# A nanobody against a Helicobacter STAS domain protein

The nanobody covered a mostly helical surface of a STAS domain-containing protein from Helicobacter. One part offered neighbouring methionine, phenylalanine and leucine side chains beside accessible backbone. Another offered a helix face with a small glycine, bordered by lysines and glutamates.

Target sequence: MPNVFTMEGGIEDRRLSVVCTGQIRDYDEYKNFKSDLFELAETDEISHLKNKAFDVLEVKFIDSHPLPTCLIGFFLKLYERDKISVNLITNENKMLSFFIAMFLDEKLNVKLFL

Starting nanobody, 119 residues: EVQLVESGGGVVQPGGSLRLSCAASGFTLSDYYMYWYRQAAGIERELIASINDGGNTRYVDSVKGRFTISRDNSENTMYLQMNSLRAEDTGLYYCATILIKYDPPTEVWGQGTLVTVSS

Here is the predicted structure of the unmutated complex.
């Protein structure tokens, strides 16, 4: 099925910056999210696991709350295992409040924008 | 073979108290961030309380001051003390965690324990 969300962005100087608009609703869309993300990083997930493609990931979420747990876990894995700096930026107070309640706002640098 | 098992649910009157337990097996509970969720009929599960690996706790506004999350590391068990219960607290209560060692990251959920608050 086509994804509800869209993703645009790119990589420069080992910093991957993307804008994701819309919801990631299930495991299949999570897999599509990862595929699109690594495509914008000019790599794939397997190659990235062997040799990191980026050191910083910034994702601006527009109307994306709630995120599926597998996606949250993916960001945590990037931060904890791959030592990648993760910055999640959202237009939704509900998303920020959720990450604060989960103790994940500081690890993933979750911030609100207008 | 990781598991979470909730217990302690029941029927109570408004203003009453219950203590829920979440027993973990297959992993060390205190190494992970642990969560309590609840689900009222016809509604999505909602996060209500969290405890991090350092023992610090956070609560959503609707339960803040009434619910207390804690753990006993020797029993590998997390608890939710629920005081001043209200009718809107009725629902199925789950404990949960995220294990990032796997690909994909694995959600671990218990079966849930039912709390009914009725006069």
């Amino acid at each position: 099925m086509p994804n509800v969300f869209t993703m645009e962005g790119g990589i420069e100087d080992r910093r991957l910056s993307v804008v994701c608009t819309g919801q990631i609703r299930d495991y299949d869309e999570y897999k599509n999210f990862k595929s699109d993300l690594f495509e914008l990083a000019e790599t794939d997930e397997i190659s990235h696991l062997k040799n990191k493609a980026f050191d910083v990931l910034e994702v601006k979420f527009i109307d994306s709350h709630p995120l599926p747990t597998c996606l949250i876990g993916f960001f945590l894995k990037l931060y904890e295992r791959d030592k990648i700096s993760v910055n999640l930026i959202t237009n939704e107070n509900k998303m920020l409040s959720f990450f604060i309640a989960m103790f994940l706002d500081e690890k993933l640098n979750v911030k609100l924008f207008l | 073979e990781v598991q979470l098992v909730e217990s302690g649910g029941g029927v109570v009157q408004p203003g009453g108290s219950l203590r829920l337990s979440c027993a973990a097996s297959g992993f060390t509970l205190s190494d992970y961030y642990m969560y309590w969720y609840r689900q009222a009929a016809g509604i999505e599960r909602e996060l209500i309380a969290s405890i991090n690996d350092g023992g610090n706790t956070r609560y959503v506004d609707s339960v803040k001051g009434r619910f207390t999350i804690s753990r006993d590391n020797s029993e590998n068990t997390m608890y939710l003390q629920m005081n001043s219960l209200r009718a809107e607290d009725t629902g199925l209560y789950y404990c949960a965690t995220i294990l990032i060692k796997y690909d994909p990251p694995t959600e671990v959920w218990g079966q849930g324990t039912l709390v009914t608050v009725s006069s």

All structures and effects on binding were computed rather than measured. Numbering runs sequentially along each chain and follows no antibody scheme. Each variant was made from the best design so far, called the baseline, and every change was to the binder.

## The hydrophobic patch and the CDR3 contacts

The first variant changed tyrosine 33 to tryptophan in CDR1 and aspartate 103 to asparagine in CDR3. Tyr33 had rested against target Phe103, Leu104 and Lys107, hydrogen bonding to the lysine. Asp103 had formed salt bridges with target Lys34 and Lys77, near the like charge of Glu45.

The predicted consequence was greatly weakened binding, with no reliable placement on the target. Extra ring bulk or the lost charge could have been responsible.

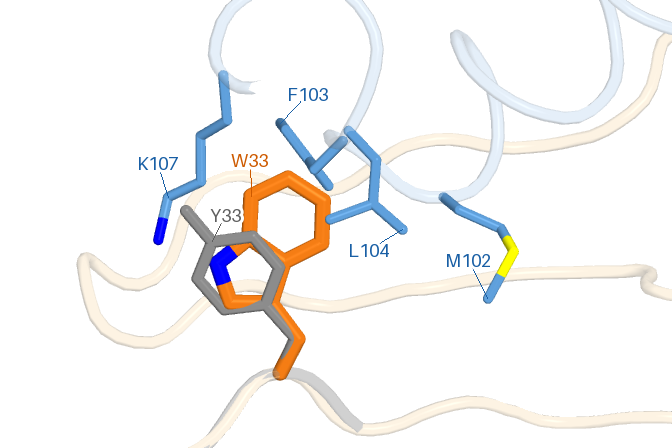
Tyrosine 33 (gray) to tryptophan (orange), overlaid on the earlier pose, with target Met102, Phe103, Leu104 and Lys107 in blue. Only one of the repeated predictions is pictured each time, with dashes for its possible hydrogen bonds; only those that persist from model to model count as bonds in the text.

Next came asparagine 52 to aspartate in CDR2, with isoleucine 100 to proline and glutamate 107 to arginine in CDR3. Asn52 had touched target Phe103, binder Ile100 had lain across target Gly73, Leu76, Lys77 and Glu80, and Glu107 had hydrogen bonded to target Thr69.

Of the two designs, the baseline was by far the better predicted binder. The variant's contacts were uncertain, but proline may have distorted the loop, and either new charge may have been unsuitable.

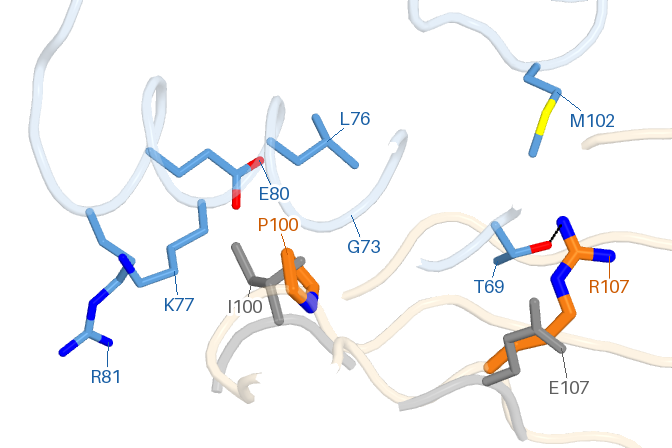
Isoleucine 100 to proline and glutamate 107 to arginine, with target Thr69, Gly73, Leu76 and Lys77.

Tyrosine 35 to phenylalanine was combined with serine 50 to glutamine and lysine 101 to tryptophan. Tyr35 in CDR1 and Ser50 in CDR2 had hydrogen bonded to the target backbone at Met102 and Ala101, respectively. Lys101 in CDR3 had only grazed target Arg81.

Against the target, this variant was predicted to perform far worse than the baseline. No clear binding arrangement emerged, possibly because those backbone bonds were disturbed.

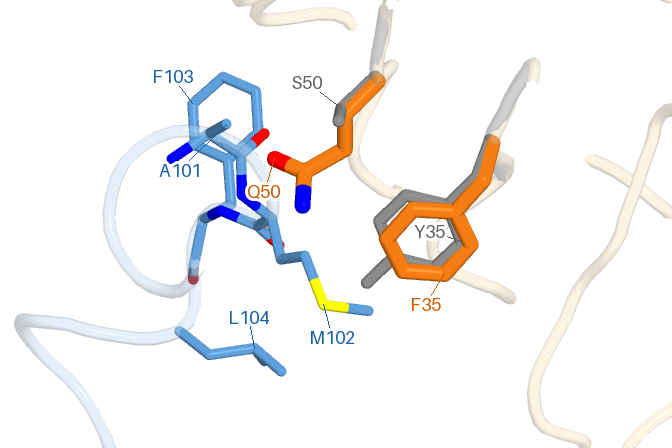
Serine 50 to glutamine and tyrosine 35 to phenylalanine, overlaid on the earlier pose beside target Ala101 to Leu104.

Tyrosine 35 to phenylalanine was then made alone, keeping the ring that had leaned on target Met102 and removing the hydroxyl.

In the computational screen, this change was predicted to weaken binding, and the pose was uncertain. The hydroxyl's bond to the target backbone therefore probably helped to position the nanobody.

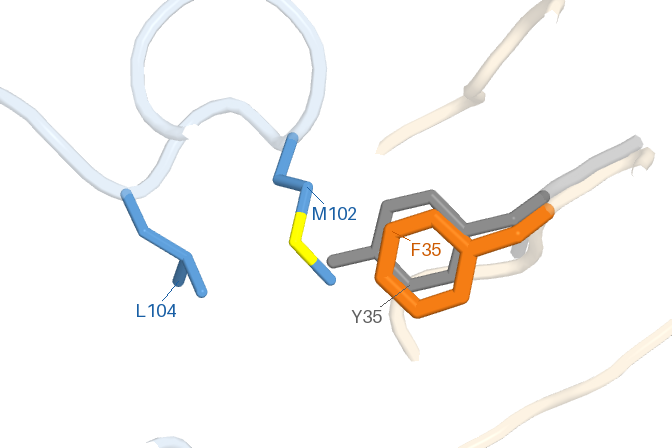
Tyrosine 35 to phenylalanine, beside target Met102 and Leu104.

Tyrosine 33 to isoleucine and tyrosine 35 to glycine replaced the rings that had covered target Met102, Phe103, Leu104 and Lys107.

The computed result was much weaker binding, without a dependable pose. Neither replacement could supply a side-chain hydrogen bond, and glycine probably left a gap over the methionine.

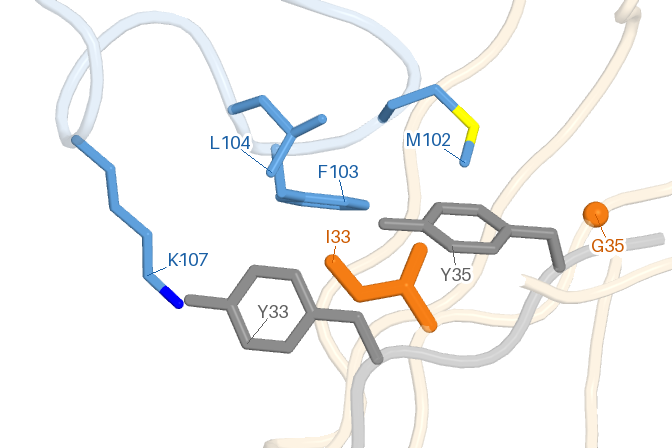
Tyrosine 33 to isoleucine and tyrosine 35 to glycine, with target Met102, Phe103, Leu104 and Lys107.

The same rings were changed again, tyrosine 33 to glutamine and tyrosine 35 to valine, together with asparagine 56 to tryptophan. Asn56 in CDR2 had touched target Phe103.

Between variant and baseline, the predictions favored the baseline. The variant could not be placed with confidence, and a new ring at position 56 apparently did not make up for the missing tyrosines.

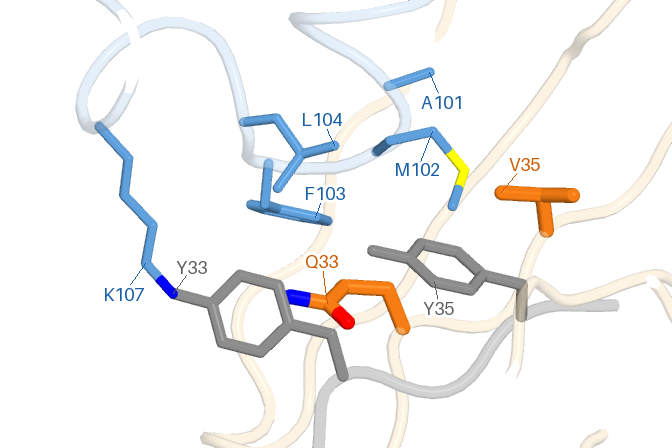
Tyrosine 33 to glutamine and tyrosine 35 to valine, with target Met102, Phe103, Leu104 and Lys107.

## Around target Leu76 and Phe103

Isoleucine 100 to leucine moved a branch in the binder side chain that had spanned target Gly73, Leu76, Lys77 and Glu80.

In modelled binding, this variant performed about on par with the baseline, so the starting design stayed in place. Leu100 kept only the contact with target Leu76, and binder Asp103 lost its salt bridge to target Lys77. The site seemed to tolerate a different aliphatic shape.

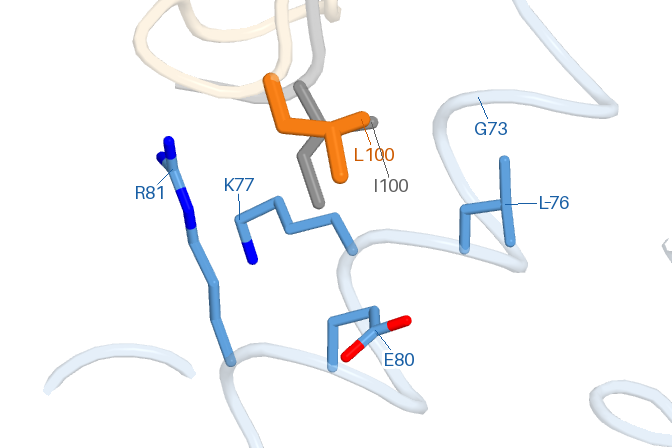
Isoleucine 100 to leucine, against target Gly73, Leu76, Lys77 and Glu80.

Asparagine 52 to threonine and isoleucine 100 to valine altered the residues lying against target Phe103 and the Leu76 helix, respectively.

The screen predicted stronger binding, and this variant became the baseline. Thr52 still touched target Phe103, while Val100 met target Leu76 and Lys77. Binder Pro105 gained contact with that lysine, but Asp103 lost its salt bridge to it, and binder Pro104 left target Tyr27. These mixed shifts did not explain the gain, and neither change was isolated.

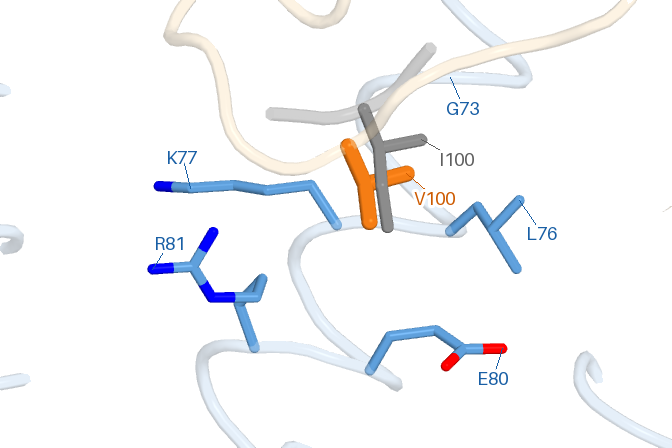
Isoleucine 100 to valine, against target Gly73, Leu76, Lys77 and Glu80.

Aspartate 103 to glutamate was paired with glutamate 107 to arginine. In this baseline, Asp103 had sat near target Glu45, while Glu107 had touched target Thr69 and hydrogen bonded to the backbone of Cys70.

The consequence was a large predicted loss of binding, with no trustworthy pose. Arg107 had now appeared in two poorly performing variants, suggesting that a long, positive side chain was unsuitable there, although it was never tested alone.

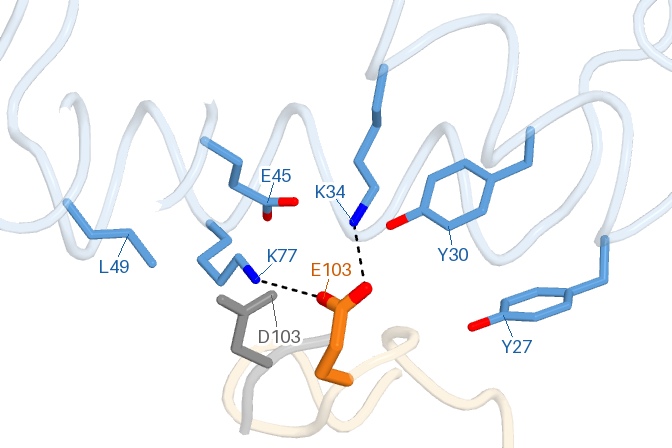
Aspartate 103 to glutamate, among target Tyr30, Lys34, Glu45 and Lys77.

Serine 50 to phenylalanine and arginine 58 to methionine both lay in CDR2. Both original residues had touched target Phe103, with Ser50 bonding to the target backbone at Ala101 and Arg58 at Ile100. Arg58 had also formed a salt bridge with target Asp105.

Of the two designs, the baseline was expected to bind much better. The variant's placement was unresolved. Its hydrophobic side chains could not reproduce the polar bonds, and phenylalanine may also have crowded the serine's site.

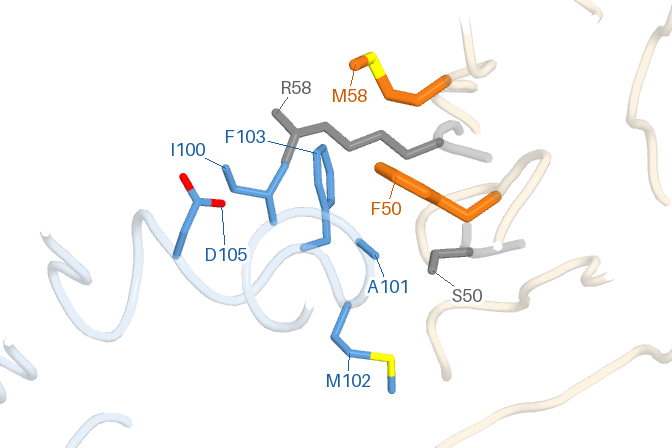
Serine 50 to phenylalanine and arginine 58 to methionine, with target Ile100, Ala101, Phe103 and Asp105.

Threonine 52 to tyrosine and asparagine 56 to valine replaced small polar residues that had rested on target Phe103.

Against the target, the variant fared far worse than the baseline in the predictions and had no well-defined pose. The target's ring may have left too little room for tyrosine, or valine may have strained the CDR2 loop.

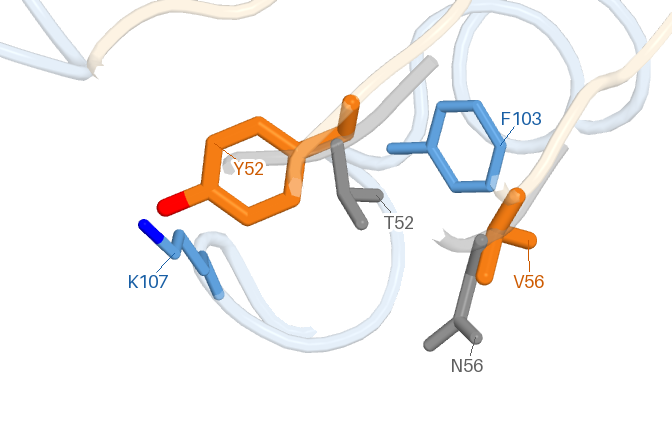
Threonine 52 to tyrosine and asparagine 56 to valine, beside target Phe103 and Lys107.

## The periphery and the charged edges

Tyrosine 32 to asparagine changed a CDR1 residue that had made no lasting contact with the target.

Computationally, the change strengthened binding, and it was carried forward. Asn32 made no lasting contact either, but binder Asp103 regained its salt bridge with target Lys77. An indirect effect on loop positioning was plausible, though the contacts did not establish one.

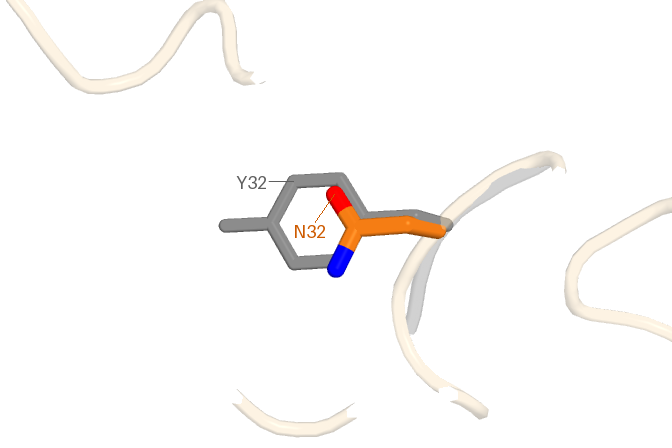
Tyrosine 32 to asparagine, with no target residue near enough to be drawn.

Threonine 52 to asparagine and valine 100 to isoleucine restored starting residues, alongside aspartate 103 to glutamate. Thr52 had touched target Phe103. Val100 had met target Leu76, Lys77 and Glu80, with a backbone hydrogen bond to Arg81, and Asp103 had paired with target Lys77.

The predicted effect was stronger binding, making this the new baseline. Asn52 kept the contact with target Phe103, while binder Ile100 added target Gly73 and made its backbone bond to Lys77. Glu103 formed salt bridges with target Lys34 and Lys77 and a hydrogen bond with Tyr30, though it remained near Glu45. Elsewhere, binder Asp53 paired with target Lys107 while nearing the like charge of Glu80, binder Arg58 paired with target Glu106, and some packing was lost.

Glutamate's longer reach probably suited the lysines, but the three changes were not separated. Its presence here also pointed to Arg107 as the likelier problem in their earlier pairing.

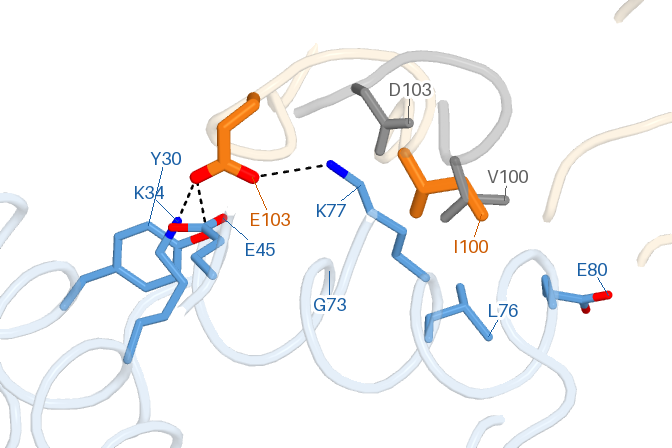
Valine 100 to isoleucine and aspartate 103 to glutamate, with target Tyr30, Lys34, Gly73, Leu76 and Lys77.

Tyrosine 33 to aspartate came with arginine 58 to glutamine and proline 104 to leucine. Tyr33 had covered target Phe103, Leu104 and Lys107, Arg58 had bonded to target Ile100, Asp105 and Glu106, and Pro104 in CDR3 had lain against target Tyr27 and Tyr30.

The better predicted binder, by a wide margin, was the baseline. Asp33 only brushed the hydrophobic patch, Gln58 kept just a contact with target Phe103, and Leu104 found no steady partner. Losses at all three sites may have contributed.

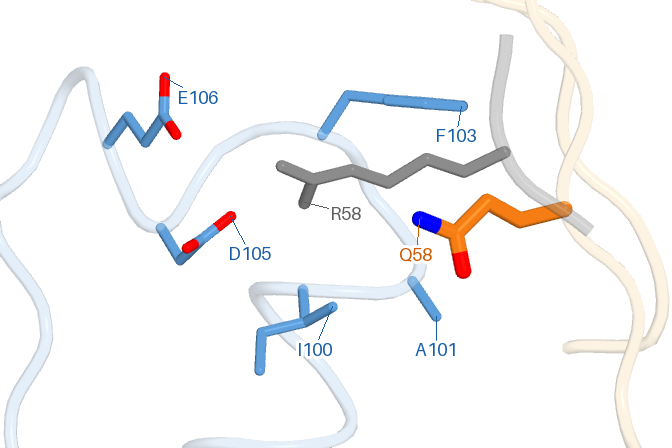
Arginine 58 to glutamine, with target Ile100, Phe103, Asp105 and Glu106.

Asparagine 52 to aspartate placed a charge against target Phe103, while glutamate 103 to lysine reversed the charge that had engaged target Lys34 and Lys77.

This variant was modelled as binding far more weakly than the baseline. Asp52 still touched the target's ring, but Lys103 merely skimmed target Glu45 and Leu49. Repulsion from the target's lysines was a likely cause, and an acid beside a hydrophobic ring may have added to the cost.

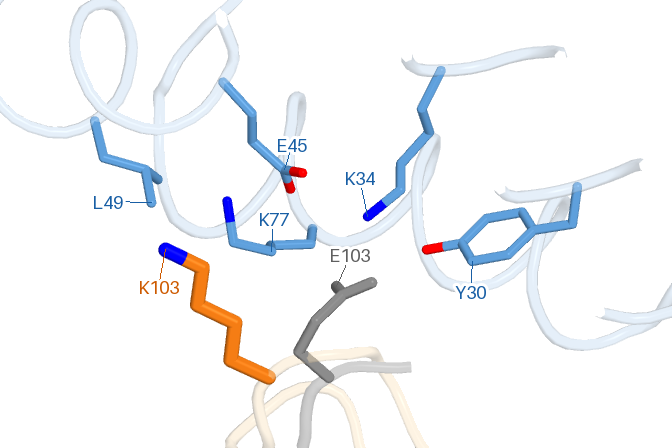
Glutamate 103 to lysine, among target Tyr30, Lys34, Glu45, Leu49 and Lys77.

Arginine 58 to glutamate, made alone, reversed the charge of the residue that had paired with target Asp105 and Glu106 and bonded to the backbone of target Ile100.

The screen predicted greatly weakened binding. Glu58 retained only its contact with target Phe103. Binder Leu47 also left target Met102, and binder Asp53 lost its salt bridge to target Lys107. This acidic edge appeared to need a positive hydrogen bond donor.

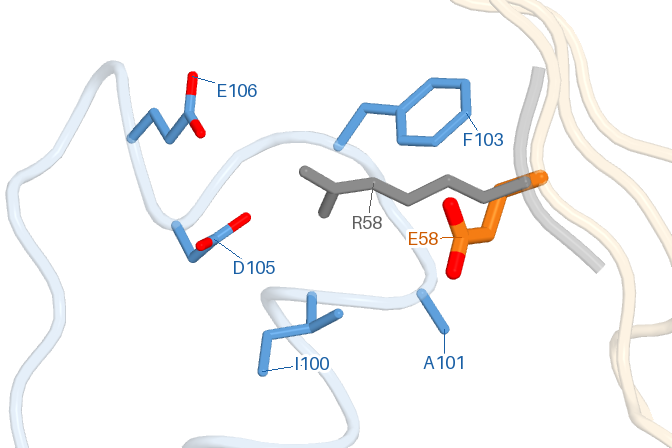
Arginine 58 to glutamate, with target Ile100, Phe103, Asp105 and Glu106.

## The interface as a whole

The best design differed from the start only by tyrosine 32 to asparagine and aspartate 103 to glutamate. It was predicted to bind far better than the starting nanobody, and its interface was modelled with confidence.

Final sequence: EVQLVESGGGVVQPGGSLRLSCAASGFTLSDNYMYWYRQAAGIERELIASINDGGNTRYVDSVKGRFTISRDNSENTMYLQMNSLRAEDTGLYYCATILIKYEPPTEVWGQGTLVTVSS

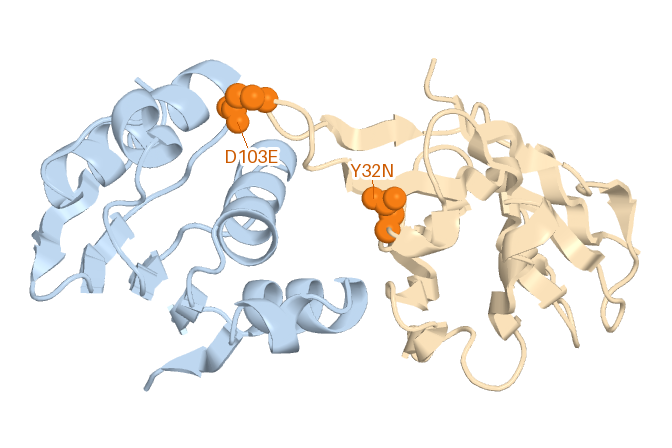
The final complex, with the target pale blue, the binder pale orange and the side chains that differ from the start as orange spheres.

Over the target's hydrophobic patch, the predictions favored binder Tyr33 and Tyr35, which combined aromatic packing with hydrogen bonds. In CDR2, they favored small polar residues at positions 50, 52 and 56, with Arg58 facing target Asp105 and Glu106. Single changes gave the most direct support to Tyr35, Arg58 and, outside the contact surface, Asn32.

In CDR3, they favored an aliphatic residue at 100, where isoleucine, leucine and valine all appeared acceptable, and an acid at 103 to meet target Lys34 and Lys77. The best design also kept Pro104 against the target's tyrosines and Glu107 against target Thr69.

The predictions argued against removing the hydroxyl of binder Tyr35 or reversing the charge at 58. Less certainly, because the changes came in combinations, they also argued against replacing Tyr33, adding bulk around target Phe103, and placing an acid at binder position 52, proline at 100 or a positive charge at 103 or 107.